Student: What surface does this nanobody cover on its target, the HTH arsR-type domain-containing protein from Corynebacterium?

The target sequence is: MMDDGFMSSTPDPQRDTNSSGQQVGTEERLAAVEARVEALENAASEPSEANGFWVVDTLHKQRDQLPEGSVIFGGDLDAAGGHYSYQWQRPTEVLTDANQWADSFERLTALAHPVRGAILRRLLQSSAQVSDLIAEELVTSTSTAYHHLNALSQAGWIKKSGSGTYEIAPTRVIPLLTIISASEDH

The starting nanobody is: QVQLVESGGGLVQPGGSLRLSCAASGFPDSPFLYYGMGWFRQAPGQGLEAVAAINGFGDSTYYADSVKGRFTISRDNSKNTLYLQMNSLRAEDTAVYYCAASPFGFGNYPSYYDYWGQGTLVTVSS

The predicted pose of the binder on its target:
Amino acid sequence: MMDDGFMSSTPDPQRDTNSSGQQVGTEERLAAVEARVEALENAASEPSEANGFWVVDTLHKQRDQLPEGSVIFGGDLDAAGGHYSYQWQRPTEVLTDANQWADSFERLTALAHPVRGAILRRLLQSSAQVSDLIAEELVTSTSTAYHHLNALSQAGWIKKSGSGTYEIAPTRVIPLLTIISASEDH
Amino acid sequence: QVQLVESGGGLVQPGGSLRLSCAASGFPDSPFLYYGMGWFRQAPGQGLEAVAAINGFGDSTYYADSVKGRFTISRDNSKNTLYLQMNSLRAEDTAVYYCAASPFGFGNYPSYYDYWGQGTLVTVSS
């Protein structure tokens, strides 16, 4: 057993000396505590929401208010001359509603044509005038071009800009790419 | 029907803070919970710029790079209110700030939003 004699002196804590007094030792202990807190915060800072099913986990947390679930899509991308960040979420019962289905299929029918699909793919690069589409052999005549452009415009996929050019409607860039992605062979 | 009313704008010095509020009302078919919300701003002579956006549940957010770490978007669905906490304000944050709502989605482009407030002026000046 180590022999430990008692000493009666108590350093003055308000006198911060550059010697080995308690105030110098207190500053070193504070630094050590701060280093330990930082190490604990770093150890606790693993990416808790970056693992696995982060989208599905988010939707699952919402099931108390959406008991039949929902579908979500989104994107953060550059296309059609712009930068788009967008997220769209719909309750399952809204998506399966008969009137909603009919409206959606009307818009999908405008997409389901080889010429209109080629036009949309071209417009994902940049806006275009009718003369561009003819020169690139996507359409054979101005009459044919306007037929397809009107069909896409009436369904809300494209719009005509103030300079007489056509572009994909900003609200449709990410939805269009989502449809294309969902149509891939799995 | 839907009305969005911003408040909390004013004059503040650089490095200061402001909290904007947007009171929402008049939702005919869907509760406020279903609406994605956003804050946009327009400086004099400039176009609209996305600032921040939040989904209906408040669990997914977007921030412009220029405001990340300084601004926090939040919502209180029990009060039908959207908030923007703006800290470490800079002169370039001077703009009219607009609240916007969409019944379907949210994002960085103004045309995603169907309903707009009248705006509240924020001036950051020394």

Tutor: It covers a target strand from His83 to Pro91, a patch formed by Gln62, Gln65 and Leu66, and a helical site at Pro170 and Thr171. The binder's CDR3 loop follows the strand and reaches the helical site, while CDR1 and CDR2 meet the patch. Numbering is sequential along each chain, not by an antibody scheme. Every structure and outcome here is a computed prediction, with no laboratory measurement behind it. Each mutant is built on and compared with the baseline, the best design so far.

Student: Does the mutant with G107L and Y109F hold on to the target more tightly?

Tutor: Seemingly not; its predicted grip loosens greatly. In the baseline, binder Gly107 grazes target Ser85 and Tyr86, and binder Tyr109 rests against target Tyr84 and Pro170. The mutant cannot be placed reliably. Leucine may crowd the strand, but the two substitutions cannot be judged separately.

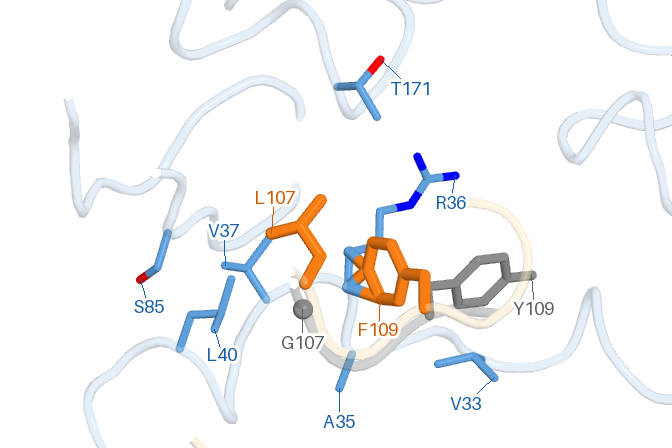
G107L and Y109F, with the old binder overlaid on the new pose, show old side chains in gray, new ones in orange and target residues, including Arg36, Ser85 and Thr171, in blue. Throughout, dashed lines are the polar contacts of just the one model drawn; the text follows the consensus of the predictions, so the two can differ.

Student: Relative to the baseline, would L33Y with G105Q be expected to raise or lower binding?

Tutor: Lower it, most likely, and by a lot. Binder Leu33 originally leans on target Gln65, while binder Gly105 skims the target strand from Tyr86 to Trp88. No dependable pose emerges afterwards, so either larger side chain could be responsible.

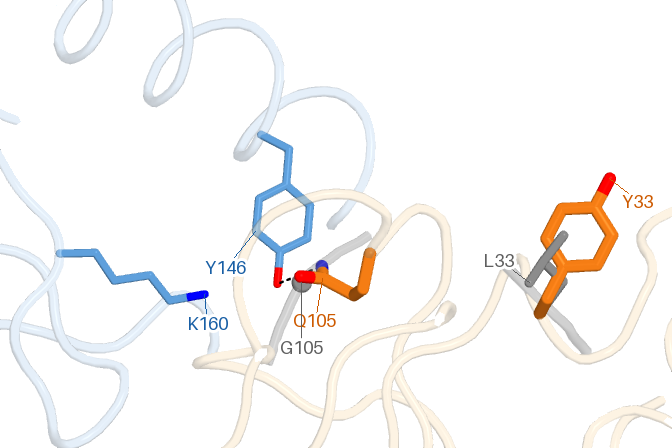
L33Y and G105Q appear with target Tyr146 and Lys160, the old binder overlaid on the new pose.

Student: Would you expect Y112D to destabilise the complex?

Tutor: Yes, it is likely severely destabilised. Binder Tyr112 lies against target Tyr86 and Thr171, and with aspartate the binder's placement becomes uncertain. A short, charged side chain probably cannot cover the surface that the ring does.

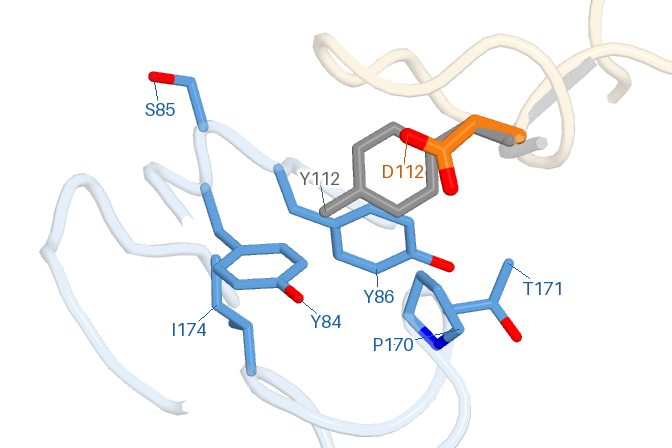
Y112D is shown with target Tyr86, Pro170 and Thr171.

Student: Does pairing G107E with Y112M give a tighter hold?

Tutor: Apparently not; the modelled hold is far weaker, with no trustworthy pose. Glutamate adds bulk and charge where binder Gly107 brushes target Ser85 and Tyr86, and methionine replaces the ring lying on target Tyr86 and Thr171. Either could explain the loss.

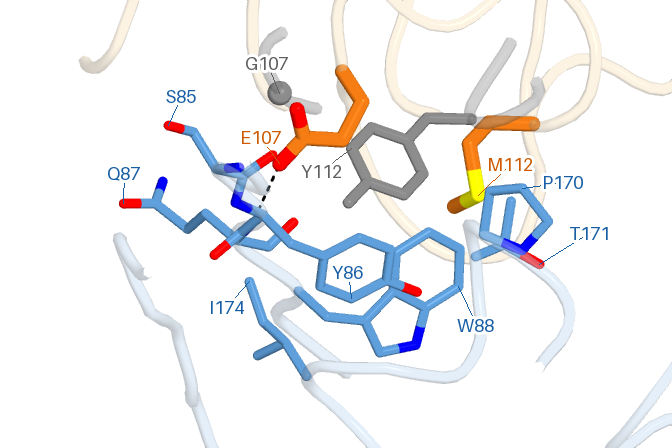
G107E and Y112M are shown with target Ser85, Tyr86 and Thr171.

Student: Should F57S raise or lower binding?

Tutor: Lower it sharply, the prediction says. Binder Phe57 in CDR2 spans target Gln62, Gln65 and Leu66, whereas the serine mutant finds no convincing position. Serine is presumably too small and polar to cover that patch.

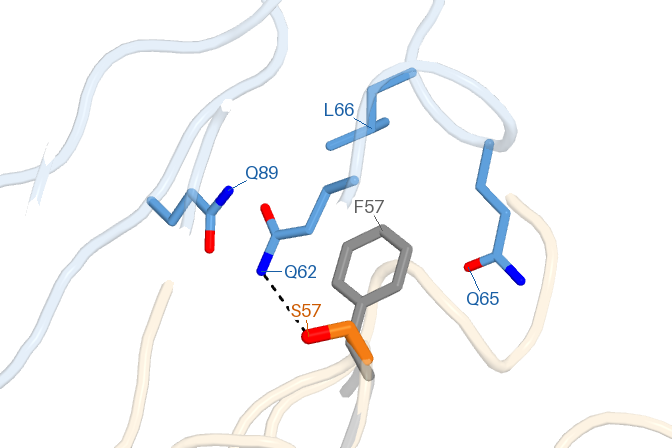
F57S is shown with target Gln62, Gln65, Leu66 and Gln89.

Student: Would Y62L together with Y109H destabilise the complex?

Tutor: No, the complex is likely stabilised, and both substitutions enter the baseline. Binder Leu62 touches target Ser85, and binder His109 meets target Tyr84 and Pro170, just as the tyrosines do. Elsewhere, binder Phe104 gains a backbone hydrogen bond with target Gln89. CDR3 may sit better along the strand, but neither substitution can take the credit alone.

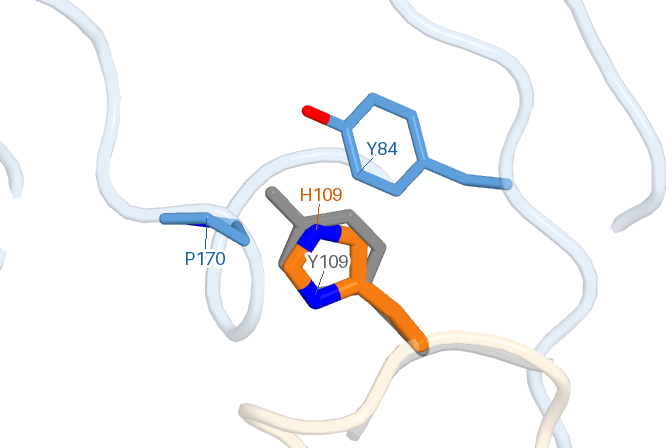
Y109H is shown with target Tyr84 and Pro170.

Student: Does the mutant carrying G105F and F106L grip more tightly?

Tutor: Seemingly not; its computed grip loosens. In the baseline, binder Gly105 lightly contacts target Gln87 and Trp88, and binder Phe106 both rests on Gln87 and hydrogen-bonds to it, backbone to backbone. The mutant has no reliable pose. A ring in place of glycine might disturb that pairing, though the leucine could also contribute.

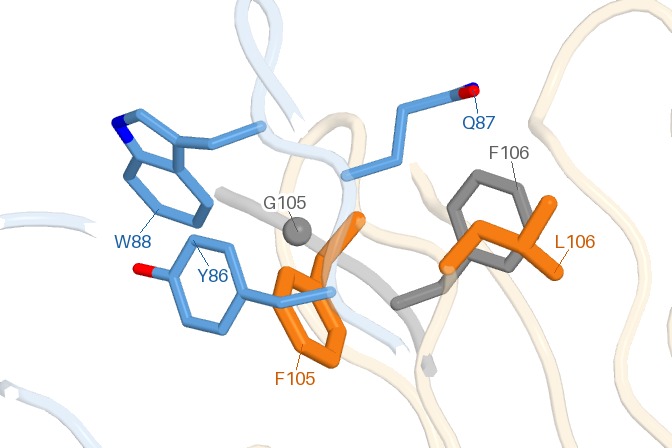
G105F and F106L are shown with target Tyr86, Gln87 and Trp88.

Student: Which way would F57M be expected to move binding?

Tutor: Down, most likely. Binder Met57 still reaches target Gln62 and Gln65 but loses phenylalanine's contact with target Leu66. Being hydrophobic is apparently not enough, and the broad ring may be what bridges the whole patch.

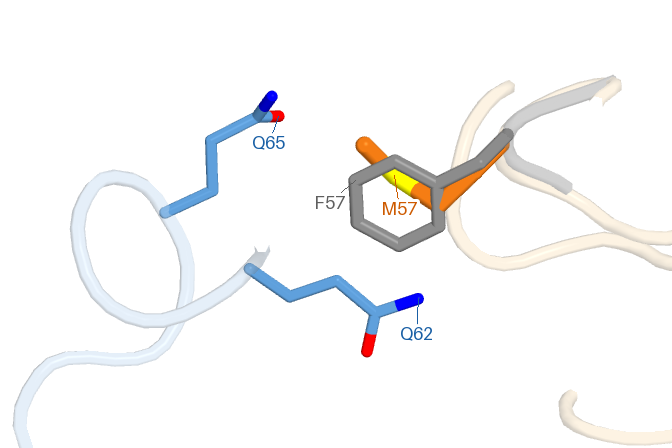
F57M appears with target Gln62 and Gln65, the old binder overlaid on the new pose.

Student: Would you expect D59K plus F106V to make the complex less stable?

Tutor: Yes, it is likely destabilised. Binder Asp59 hydrogen-bonds to target Gln62, whereas lysine finds no lasting partner. Binder Val106 keeps the backbone bond to target Gln87 but loses the packing there. Binder Ser60 also loses its bond to Gln87, and binder Phe57 trades target Gln65 for Gln89. This suggests a shift in CDR2, although the blame cannot be divided.

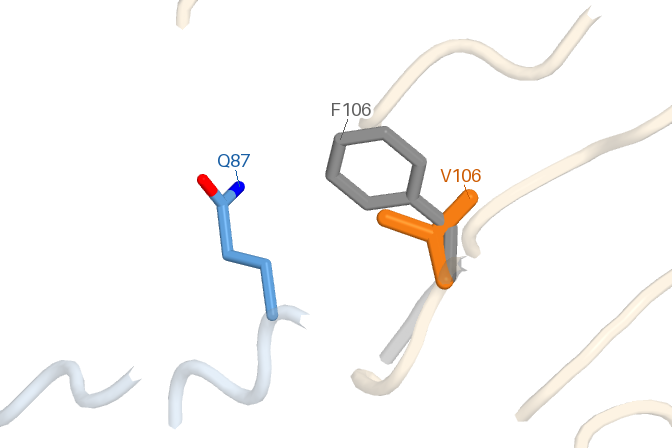
F106V appears with target Gln87, the old binder overlaid on the new pose.

Student: Does the F57R mutant hold the target more firmly?

Tutor: It seems not; the predicted hold weakens drastically. Without the ring across target Gln62, Gln65 and Leu66, no credible arrangement emerges. Arginine is large, but its charge and flexibility probably suit this partly nonpolar patch poorly.

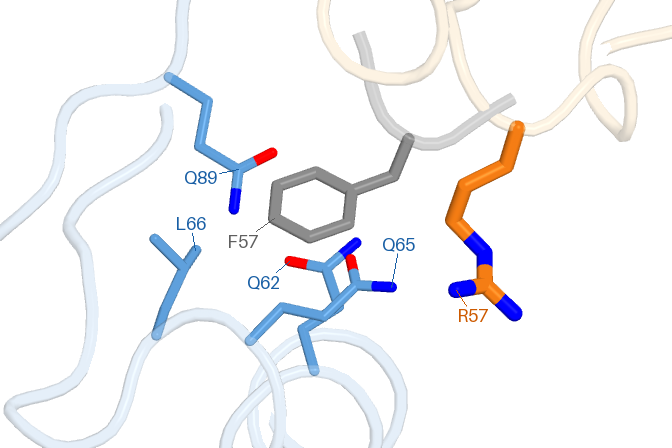
F57R is shown with target Gln62, Gln65, Leu66 and Gln89.

Student: Against the baseline, would N108D raise or lower binding?

Tutor: Lower it, according to the prediction. Like asparagine, binder Asp108 lies against target Tyr84 and Ser85 and hydrogen-bonds to the Ser85 backbone. The contacts therefore don't explain the drop, though placing a charge near backbone carbonyls may carry a cost.

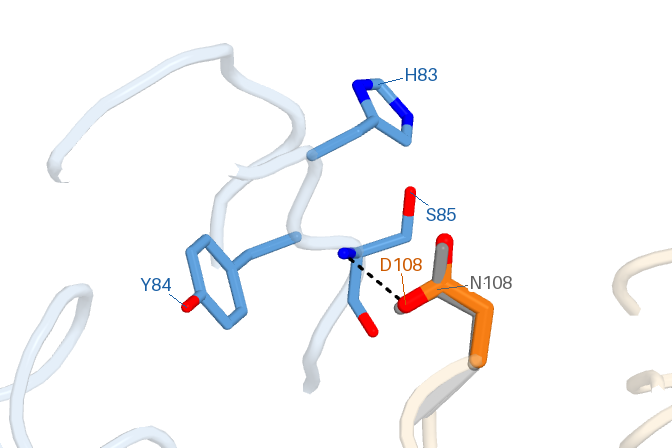
N108D is shown with target His83, Tyr84 and Ser85.

Student: Would L62N with F104E be expected to destabilise the complex?

Tutor: Yes, stability likely falls. Binder Asn62 loses leucine's contact with target Ser85. Binder Phe104 sits against target Trp88 and Arg90 and bonds to the backbone of target Gln89, but glutamate merely brushes Gln87 and Trp88. Both substitutions remove nonpolar packing, so both may matter.

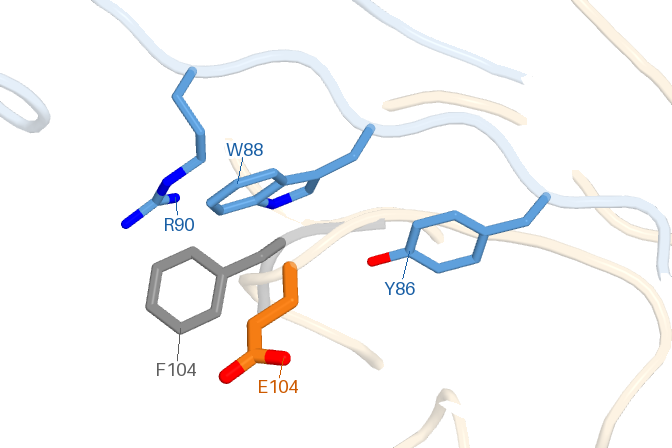
F104E is shown with target Tyr86, Trp88 and Arg90.

Student: Does combining F106N and S111D tighten the grip?

Tutor: Seemingly yes; the predicted grip improves, and both join the baseline. Binder Ser111 hardly reaches target Pro170 and Thr171, whereas Asp111 settles against Pro170 and forms a salt bridge with target Lys159. Binder Asn106 gives up packing on target Gln87 but keeps the backbone bond, while binder Phe104 loses its bond to target Gln89. The new charge pair is a plausible cause, though no mutant isolates it.

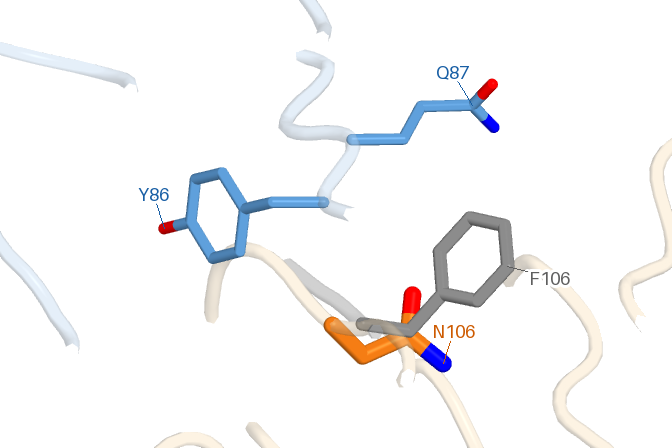
F106N is shown with target Tyr86 and Gln87.

Student: Is N106S expected to raise or lower binding?

Tutor: Lower it, most likely. Serine makes the same backbone hydrogen bond with target Gln87 as asparagine, so the contacts leave this result unexplained.

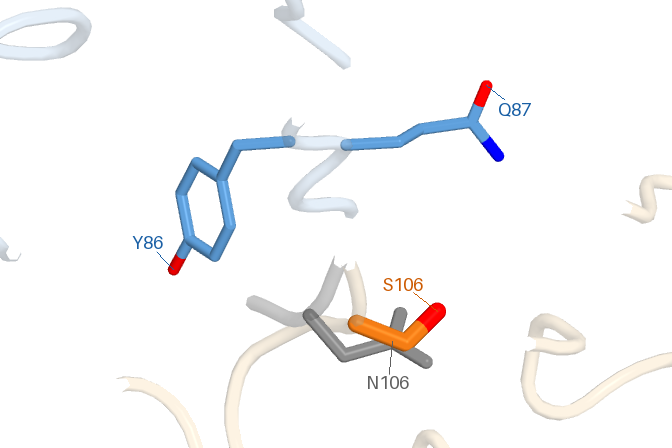
N106S is shown with target Tyr86 and Gln87.

Student: Would you expect Y112R to destabilise the complex?

Tutor: Yes, it is likely destabilised by a wide margin. Binder Tyr112 covers target Tyr86 and Thr171, and the arginine mutant cannot be positioned with confidence. Since aspartate also fares badly here, the trouble is probably losing the ring or introducing a charge of either sign.

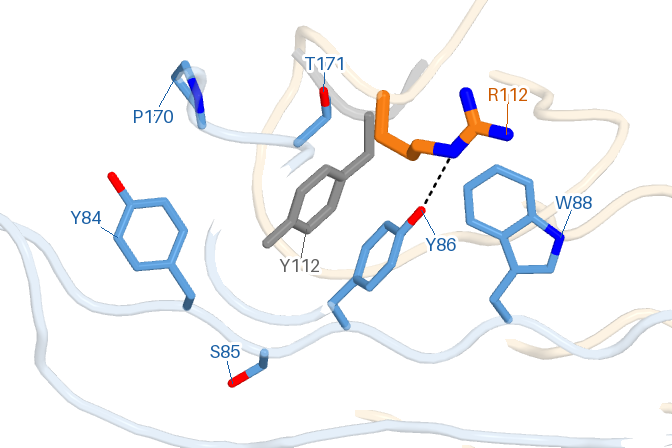
Y112R is shown with target Tyr86, Trp88, Pro170 and Thr171.

Student: Does the Y34T mutant hold on more tightly?

Tutor: Seemingly not; its modelled grip stays similar, so the baseline keeps tyrosine. Binder Tyr34 in CDR1 touches target Pro91, while threonine makes no consistent contact. That interaction appears to contribute little.

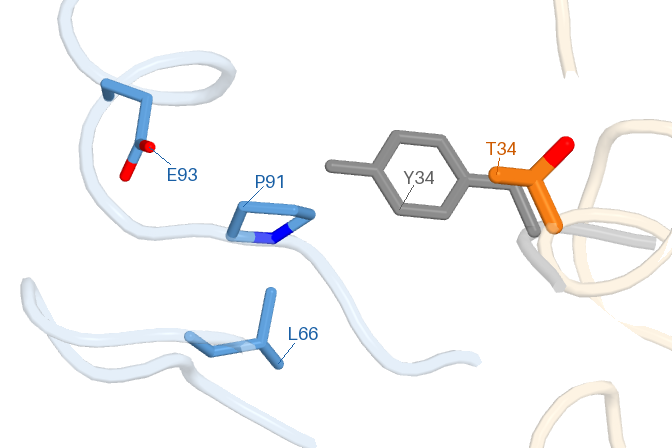
Y34T is shown with target Leu66, Pro91 and Glu93.

Student: Would F104W be expected to raise or lower binding?

Tutor: Raise it, most likely, and it is carried forward. In this baseline, binder Phe104 rests only on target Trp88. Tryptophan spreads across target Trp88, Arg90 and Pro91 and restores the backbone bond with Gln89, while binder Leu33 regains contact with target Gln65. The larger ring plausibly anchors CDR3 at this end of the strand.

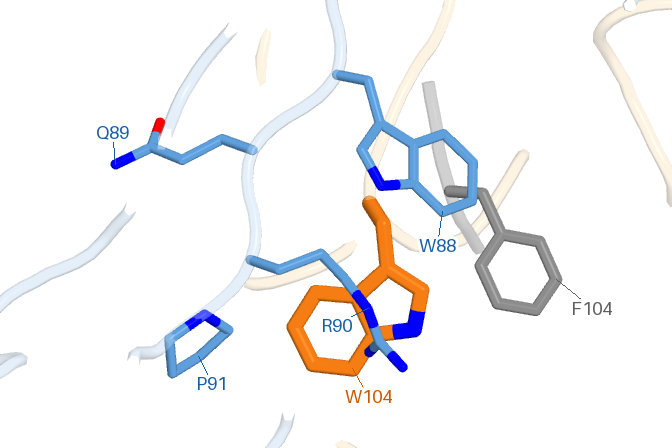
F104W is shown with target Trp88, Gln89, Arg90 and Pro91.

Student: On this baseline, would N108D destabilise the complex?

Tutor: Yes, it is likely destabilised, and heavily. Here binder Asn108 hydrogen-bonds to the backbones of target His83 and Ser85. Aspartate keeps the Ser85 bonds and adds another, but loses the His83 bond and the packing on target Tyr84. Binder Leu62 also parts from Ser85. Asparagine's side chain can donate hydrogen bonds where charged aspartate cannot, which may matter more when His83 is engaged.

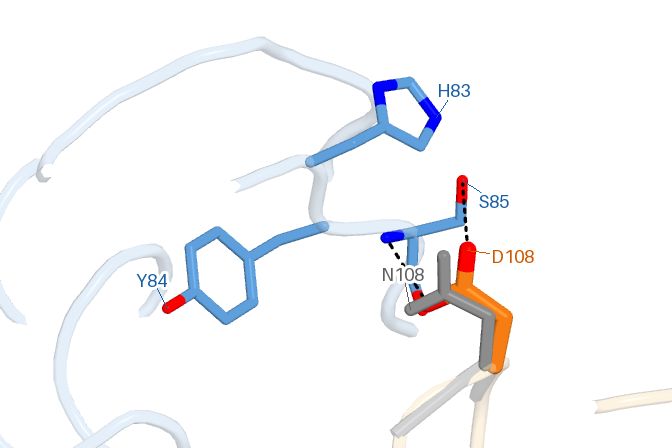
N108D is shown with target His83, Tyr84 and Ser85.

Student: Which design comes out best overall?

Tutor: The one carrying Y62L, F104W, F106N, Y109H and S111D. It is predicted to bind far better than the start, with a confidently modelled interface.

Its sequence is: QVQLVESGGGLVQPGGSLRLSCAASGFPDSPFLYYGMGWFRQAPGQGLEAVAAINGFGDSTLYADSVKGRFTISRDNSKNTLYLQMNSLRAEDTAVYYCAASPWGNGNHPDYYDYWGQGTLVTVSS

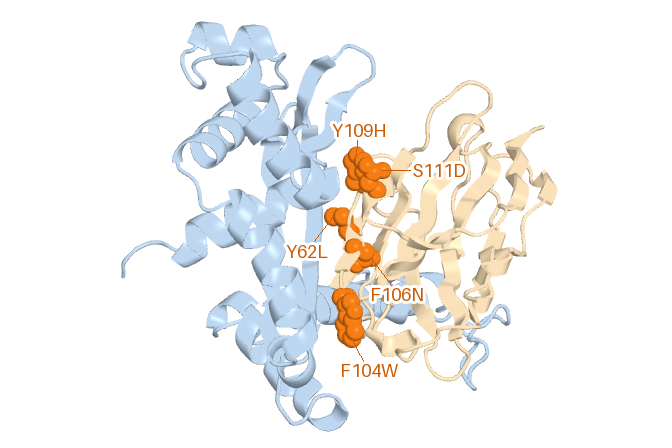
The whole final complex shows the target in pale blue, the binder in pale orange and the side chains that differ from the start as orange spheres.

Student: What does this target want from a binder?

Tutor: The predictions favor a CDR3 whose backbone pairs with the target strand at Ser85, Gln87 and Gln89, supported by aromatic side chains. These are binder Trp104 over target Trp88, Arg90 and Pro91, binder Tyr112 against target Tyr86 and Thr171, and, from CDR2, Phe57 across target Gln62, Gln65 and Leu66.

At the binder's polar positions, they favor asparagine over aspartate at 108 and over serine at 106. Binder Asp111 facing target Lys159 also looks useful, as do binder Leu62 and His109, though each is supported only by paired substitutions. Binder Tyr34 seems more tolerant of change.

They argue against giving up the binder's rings at 57 and 112 or putting a negative charge at 108. More tentatively, since the evidence comes from double mutants, they favor keeping binder Asp59, avoiding an acid at 104, and leaving Gly105 and Gly107 small where the loop runs close to the target strand.